The binder, a nanobody, covers a patch of helix and neighboring loops on UPF0125 protein DCS88_10350 from Alphaproteobacteria. The patch mixes hydrophobic side chains, charged groups and exposed backbone.

Target sequence: MKVSVAYAEPKKQMVLDVDVDEGASAVVAIERSGILARIPQINLAESKIGIFGKLIKPEQVLSPGDRLEIYRPALGKPPKKDRAAKEVAAEE

Starting binder: QVQLVESGGGLVRPGGSLRLSCAASGSISRILVMGWYRQAPGKQRELVARIGSGGATNYADSVKGRFTISRDNAKNAVYLQMNSLKPEDTAVYYCNAQTYPGGFRSYWGQGTQVTVSS

The two are predicted to dock like this:
């Protein structure tokens, strides 16, 4: 079956078509697509994934024609000083 | 837990060659992608090359034609053949792997020094 895997960069989007077996999960599609090699900025440990704007689990079984999307981290960059400052203020 | 161990760094003259190796060990189910990054003093860490389990690759422009990444999925290992080395290639080279299951995780090796000097 054919699915696609997409990653949105600030200026443009990359979409890769991939053939997977029926019953394949989102993780399998991501791996088979080669997108992680092609876009070295992707860190799945810091990313959410979805289909048509709805978040899914990595184990989600895909359907033919699904477009799996890898989202950038919500903050656009690693949280650091801002989280520490908020945490300290909340304790007070 | 996954540990990445790099080897093959060293001192070499310009025009020389080195081969870096990185092996993953520990509780590993699936390695989605492996790669090499480098960091020279005073610079940010940059991509050198990445390779997916299916063989898709990406190279930094500065190393295309000189470096070759390869992967042995059965050994959970990645290699970087570095030919025609230049002083600009001097850096600490880090292995990286992204894995699943147990959540998506990213692992880094401790690095291996490559020095290209006359």
């Amino acid at each position: 079956m054919k699915v696609s895997v997409a990653y949105a960069e600030p200026k443009k989007q990359m979409v890769l078509d991939v053939d997977v077996d029926e019953g394949a999960s989102a993780v399998v599609a991501i791996e088979r697509s080669g997108i992680l090699a092609r876009i070295p900025q992707i860190n799945l440990a810091e990313s959410k994934i979805g289909i048509f704007g709805k978040l899914i689990k990595p184990e989600q079984v895909l359907s033919p024609g699904d477009r799996l999307e890898i989202y950038r981290p919500a903050l656009g960059k690693p949280p650091k000083k801002d989280r520490a400052a908020k945490e300290v203020a909340a304790e007070e | 837990q996954v540990q990445l161990v790099e080897s093959g760094g060293g001192l070499v003259r310009p025009g020389g060659s080195l081969r870096l190796s990185c092996a993953a060990s520990g509780s590993i189910s699936r390695i989605l992608v492996m790669g090499w990054y480098r960091q020279a003093p005073g610079k940010q860490r940059e991509l050198v090359a990445r390779i997916g389990s299916g063989g898709a690759t990406n190279y930094a422009d500065s190393v295309k034609g000189r470096f070759t990444i390869s992967r042995d999925n059965a050994k959970n290992a990645v290699y970087l053949q570095m030919n025609s080395l230049k002083p600009e290639d001097t850096a600490v080279y880090y292995c990286n792997a992204q894995t699943y299951p147990g959540g998506f995780r990213s692992y880094w090796g401790q690095g291996t020094q490559v020095t290209v000097s006359s």

Residues are numbered sequentially along each chain, not by an antibody scheme. All structures and outcomes here come from computation, not experiment. Every swap is in the binder and is made on the running best, initially the starting sequence.

## Design 1

Tyr100 in CDR3 lies against target Val27, Pro58 and Glu59, and hydrogen-bonds to Glu59. How would you rate Tyr100Trp for binding?

Result: Neutral, most likely, so tyrosine stays. Tryptophan covers the same residues without the hydrogen bond, suggesting that a large ring can do without it.

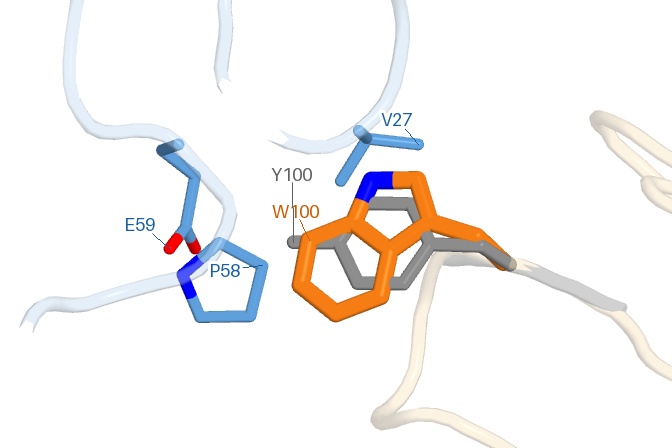
Tyr100Trp beside target Val27, Pro58 and Glu59, with the old side chain gray, the new one orange and the target blue. Throughout, dashed lines are the polar contacts of just the one model drawn; a bond that most other predictions lack is treated as absent in the text.

## Design 2

In CDR2, Ile51 grazes target Ala37, while Asn58 hydrogen-bonds to the backbone of Ala37 and Arg38. Do Ile51Phe and Asn58Arg together affect binding?

Result: They seem to: predicted binding weakens, and both are dropped. Phe51 stays peripheral. Arg58 meets target Pro40 but loses the Ala37 bond, a possible cause.

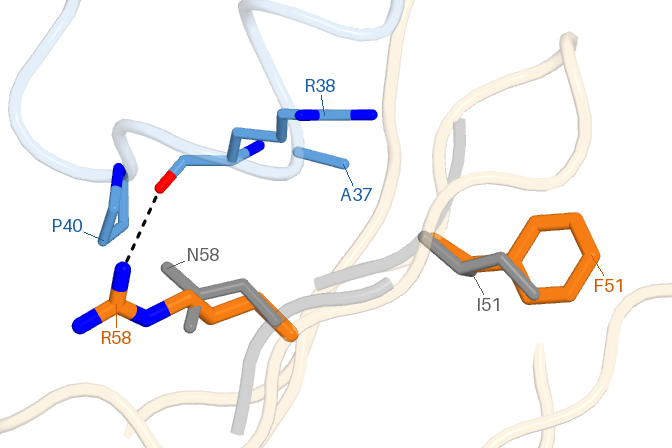
Ile51Phe and Asn58Arg with target Ala37, Arg38 and Pro40.

## Design 3

Arg50 in CDR2 hydrogen-bonds to target Leu36's backbone and rests on Pro40. Ser106 in CDR3 skims target Asn43 and Ala45. True or false: Arg50Lys with Ser106Gln weakens binding?

Result: False, predicted binding strengthens, making this the running best. Lys50 contacts Ala37 and Pro40 and bonds to Pro40's backbone instead, while Gln106 remains marginal. The slimmer lysine may fit better, though neither swap is tested alone.

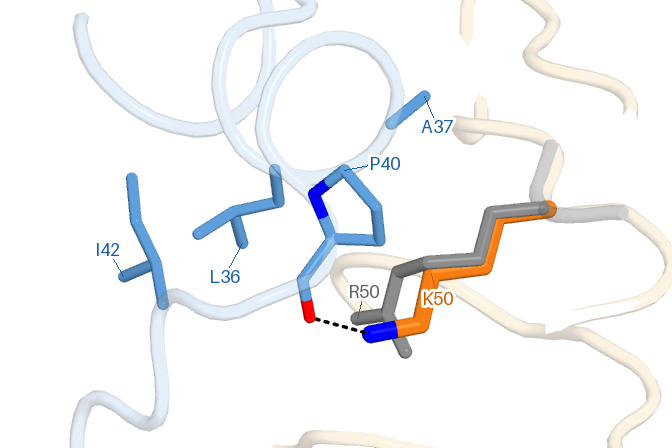
Arg50Lys with target Leu36, Ala37, Pro40 and Ile42.

## Design 4

Leu32 in CDR1 nestles against target Glu31 and Leu36, and Ser53 in CDR2 hydrogen-bonds to Glu31. How does the Leu32Glu, Ser53His variant compare with the running best?

Result: It is predicted to bind far more weakly and is discarded. No reliable pose emerges. A carboxylate beside Glu31 could be repelled, and histidine may crowd the serine's site.

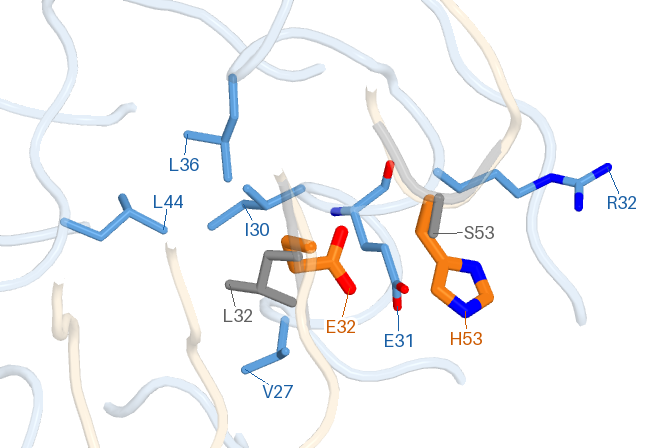
Leu32Glu and Ser53His overlaid on the earlier pose, near target Glu31 and Leu36.

## Design 5

Asn58 bonds to the backbone of target Ala37 and Arg38 and now touches Pro40, while Gln106 skims Asn43 and Ala45. Does binding rise after Asn58Tyr and Gln106Ser?

Result: No, predicted binding falls, and neither is kept. Tyr58 touches Pro40 but makes neither bond, and binder Val33 loses target Ala37. Asparagine's small amide probably suits this backbone better, although the reversal at 106 may contribute.

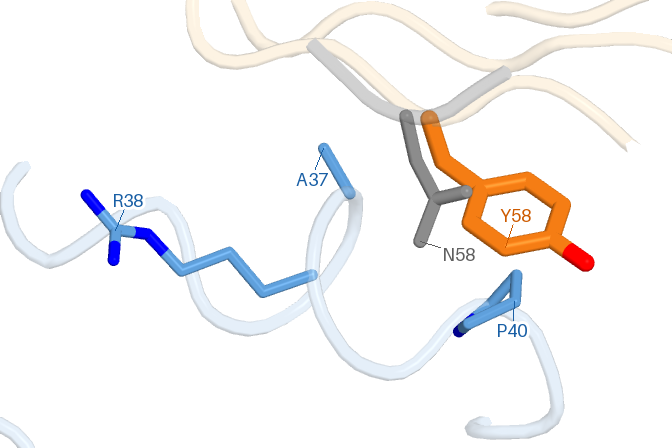
Asn58Tyr with target Ala37, Arg38 and Pro40.

## Design 6

Leu32 sits against target Glu31 and Leu36. How would you rate Leu32Tyr alone?

Result: Very harmful, most likely, so leucine stays. The complex cannot be modelled with confidence. The site may be too snug for a ring with a polar tip.

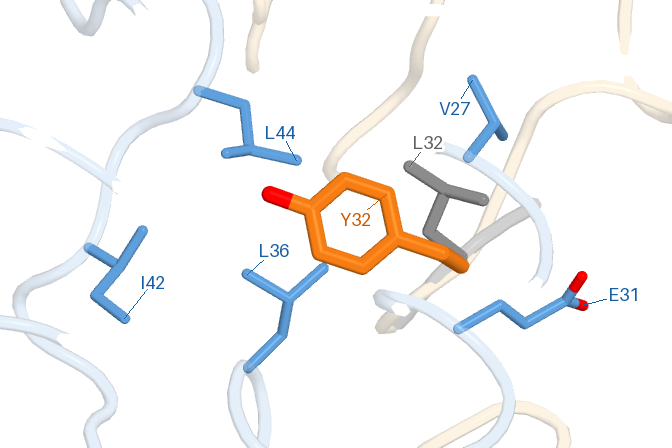
Leu32Tyr overlaid on the earlier pose, near target Val27, Glu31 and Leu36.

## Design 7

Leu32 and Ser53 both contact target Glu31, the serine through a hydrogen bond. Do Leu32Ile and Ser53Asp affect binding?

Result: They seem to: predicted binding weakens sharply, and both are rejected. The pose is again uncertain. Aspartate would face a like charge, and isoleucine branches closer to the backbone than leucine; either could be responsible.

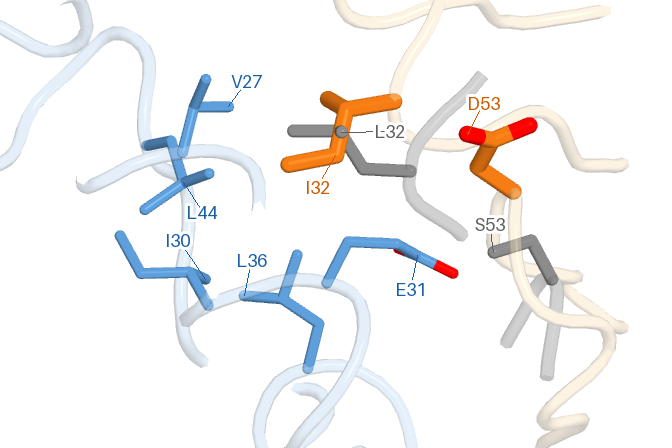
Leu32Ile and Ser53Asp near target Val27, Glu31 and Leu36.

## Design 8

Tyr100 spans target Val27, Pro58 and Glu59. True or false: Tyr100Leu makes a weaker binder?

Result: True, far weaker by prediction, so tyrosine remains. Leu100 reaches only Val27. New contacts from binder Leu32 to target Val27 and binder Phe104 to target Ile49 do not compensate. Since tryptophan is tolerated, a ring's reach probably matters.

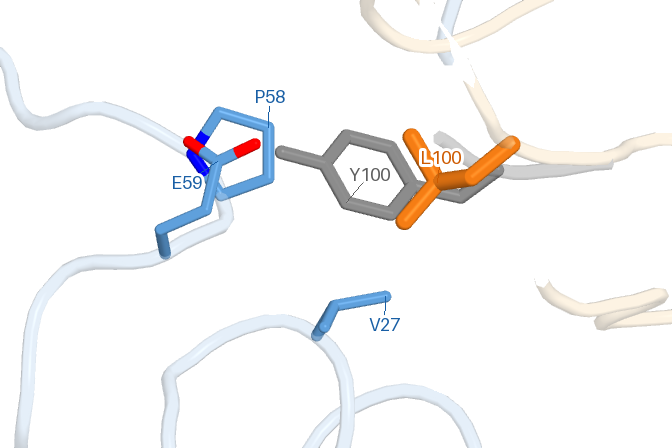
Tyr100Leu with target Val27, Pro58 and Glu59.

## Design 9

In CDR2, Gly54 has no lasting target contact, and Ala56 brushes target Gly34 and Ala37. How does the Gly54Phe, Ala56Thr variant compare with the running best?

Result: It is predicted to bind more tightly and becomes the running best. Phe54 lies on target Glu31 and Arg32, and Thr56 settles against Gly34, Ala37 and Arg38. The larger side chains plausibly fill empty space.

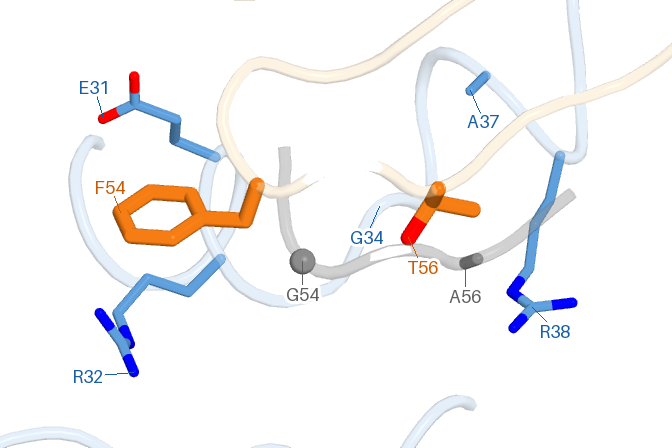
Gly54Phe and Ala56Thr with target Glu31, Arg32, Gly34, Ala37 and Arg38.

## Design 10

Lys50 contacts target Ala37 and Pro40 and bonds to Pro40's backbone. Does binding rise after Lys50Tyr?

Result: No, predicted binding stays flat, and lysine is retained. Tyrosine keeps both contacts without the bond, so covering these nonpolar residues may matter more than positive charge.

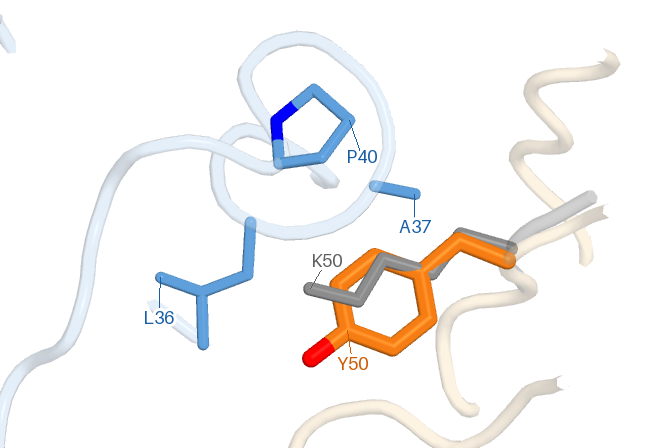
Lys50Tyr with target Leu36, Ala37 and Pro40.

## Design 11

Phe54 rests on target Glu31 and Arg32. How would you rate Phe54Tyr?

Result: Neutral, most likely, so phenylalanine stays. The contacts are unchanged, and the added hydroxyl apparently finds no partner.

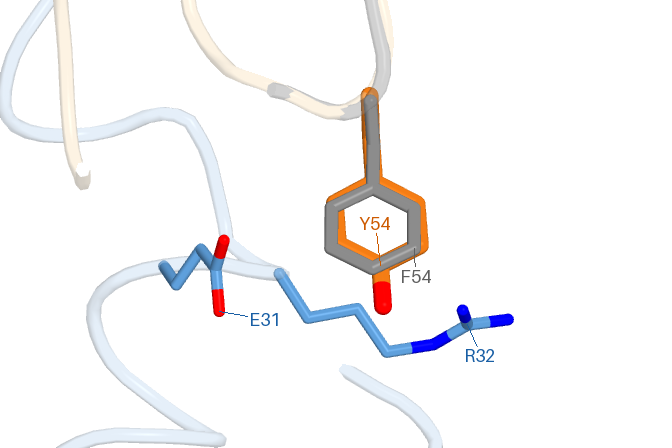
Phe54Tyr with target Glu31 and Arg32.

## Design 12

Pro101 in CDR3 makes no steady contact with the target. Does Pro101Ser affect binding?

Result: It seems to: predicted binding improves, giving a new running best. Serine makes no steady contact either, so contacts do not explain the gain. Removing proline's backbone constraint might help the loop settle.

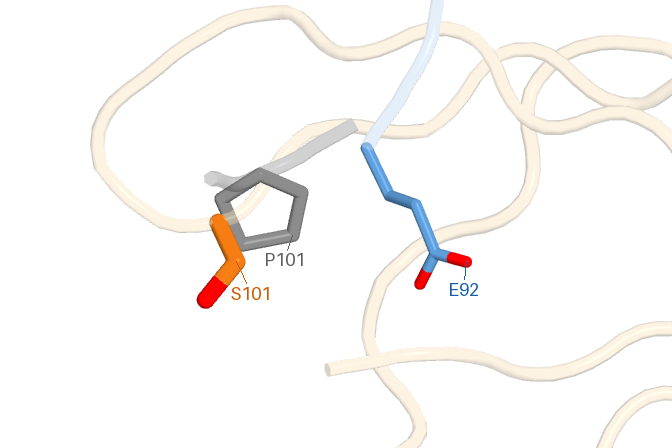
Pro101Ser with target Glu92.

## Design 13

Lys50 lies on target Ala37 and Pro40, and Arg105 in CDR3 grazes Ala45. True or false: Lys50Asp with Arg105Met weakens binding?

Result: True, predicted binding drops steeply, and both are discarded. No dependable pose is found. A short, negative aspartate seems ill suited to a surface that accepts arginine, lysine and tyrosine, but Arg105Met may share the blame.

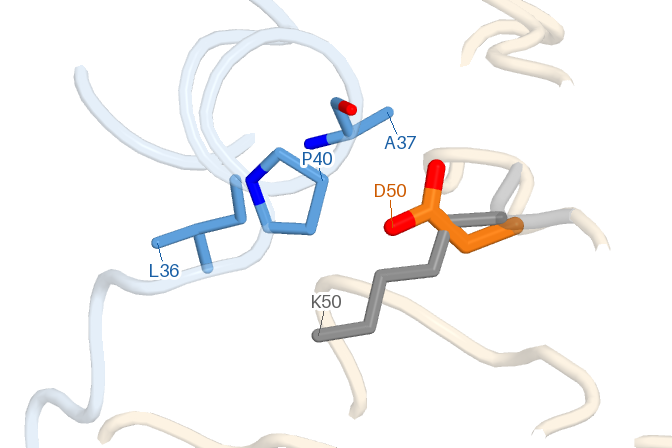
Lys50Asp overlaid on the earlier pose, near target Leu36, Ala37 and Pro40.

## Design 14

Phe54 covers target Glu31 and Arg32, while Gly103 in CDR3 has no regular target contact. How does the Phe54Gly, Gly103Arg variant compare with the running best?

Result: It is predicted to bind about as well, and the running best stands. Neither new residue holds a target contact. Thr56 may therefore account for more of Design 9's gain, unless Arg103 indirectly offsets the lost ring.

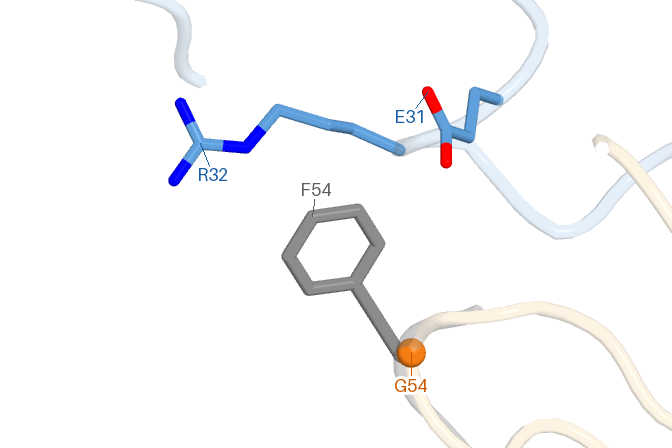
Phe54Gly with target Glu31 and Arg32.

## Design 15

Ile51 only just reaches target Ala37. Does binding rise after Ile51Gln?

Result: No, predicted binding holds level, and isoleucine stays. Glutamine is equally peripheral, and binder Lys50 loses its Ala37 contact at no evident cost. Position 51 appears to contribute little directly.

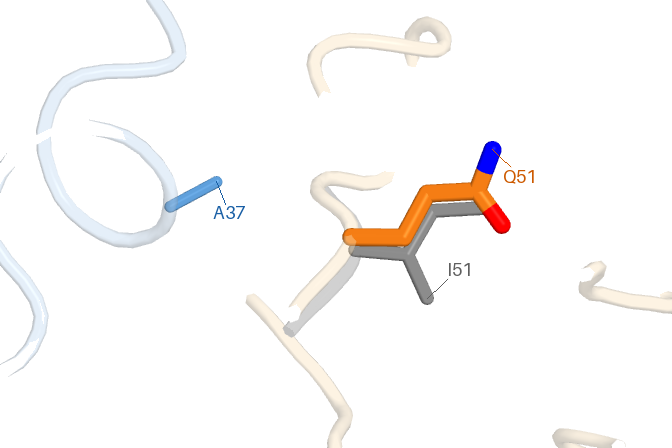
Ile51Gln with target Ala37.

## Design 16

Thr56 fits against target Gly34, Ala37 and Arg38. How would you rate Thr56Val?

Result: Neutral, most likely, so threonine remains. The similarly shaped valine keeps these contacts, suggesting that shape matters more than the hydroxyl.

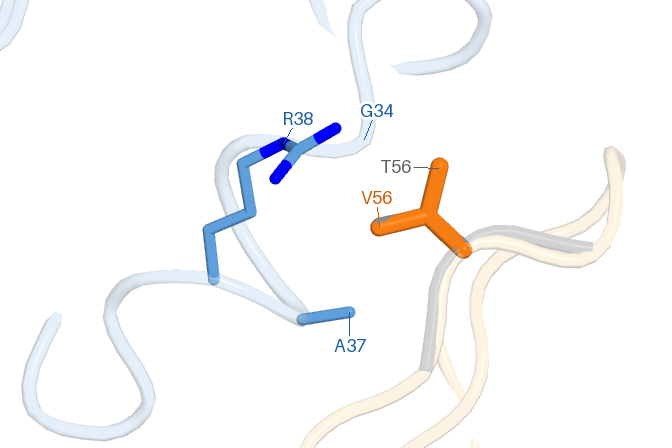
Thr56Val with target Gly34, Ala37 and Arg38.

## Design 17

Tyr100 covers target Val27, Pro58 and Glu59, bonding to the last. Phe104, also in CDR3, contacts Val27, Leu44 and Pro58. Do Tyr100Phe and Phe104Tyr affect binding?

Result: They seem to: predicted binding weakens greatly, and both are dropped. Phe100 keeps its neighbors but loses the bond, Tyr104 adds target Ala45, and binder Leu32 gains target Val27. Trp100 loses that bond harmlessly, so a hydroxyl in the hydrophobic site at 104 is a suspect, though the swaps are not separated.

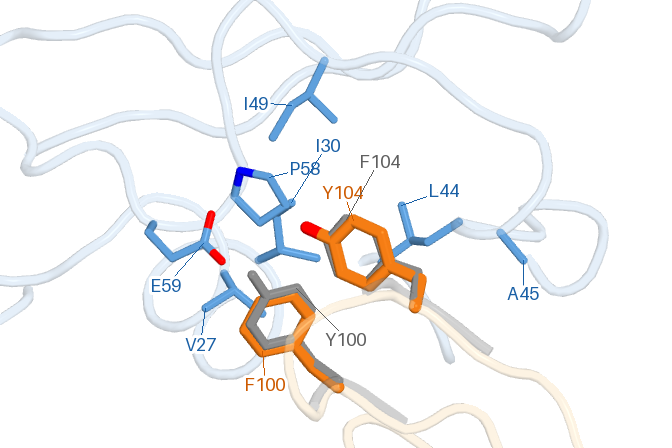
Tyr100Phe and Phe104Tyr with target Val27, Leu44, Ala45, Pro58 and Glu59.

## Design 18

Gln106 skims target Asn43 and Ala45. True or false: Gln106Leu makes a weaker binder?

Result: False; predicted binding barely shifts, and glutamine stays. Leu106 leans on Asn43 and binder Phe104 gains target Ala45, but these contacts at the rim seem to add little.

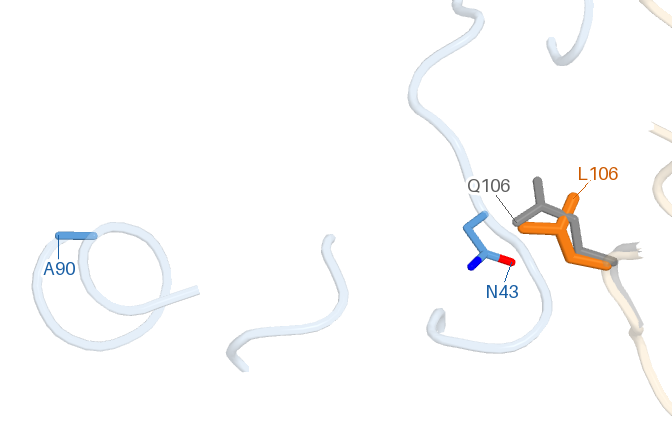
Gln106Leu with target Asn43 and Ala90.

## What this target wants

The best design overall is Design 12, carrying Arg50Lys, Gly54Phe, Ala56Thr, Pro101Ser and Ser106Gln. Its modelled interface is confident, and it is predicted to bind far better than the starting binder.

Final binder: QVQLVESGGGLVRPGGSLRLSCAASGSISRILVMGWYRQAPGKQRELVAKIGSFGTTNYADSVKGRFTISRDNAKNAVYLQMNSLKPEDTAVYYCNAQTYSGGFRQYWGQGTQVTVSS

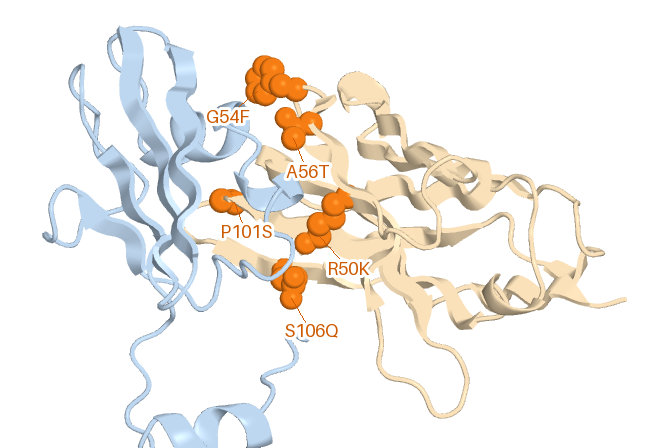
The final complex, with the target pale blue, the binder pale orange and side chains that differ from the start as orange spheres.

The predictions favor leucine at binder position 32, against target Glu31 and Leu36, and a large aromatic at 100, tyrosine or tryptophan, spanning target Val27, Pro58 and Glu59. They also favor keeping Phe104 on the neighboring hydrophobic patch, Ser53 bonded to target Glu31 and Asn58 bonded to target backbone, though this evidence comes from paired swaps.

Near target Ala37, they favor lysine or tyrosine at 50 and a compact threonine or valine at 56. Serine is preferred to proline at 101, while 54 and 106 look permissive. Binder Arg30's salt bridge to target Glu31, Gln98's backbone bonds to target Ile42 and Leu44, and the packing of binder Val33 and Leu47 also support the modelled interface, but go untested.

The predictions argue most directly against tyrosine at 32 and leucine at 100. Paired swaps also warn against acids at 32, 50 or 53, bulky residues at 58, and combining Phe100 with Tyr104.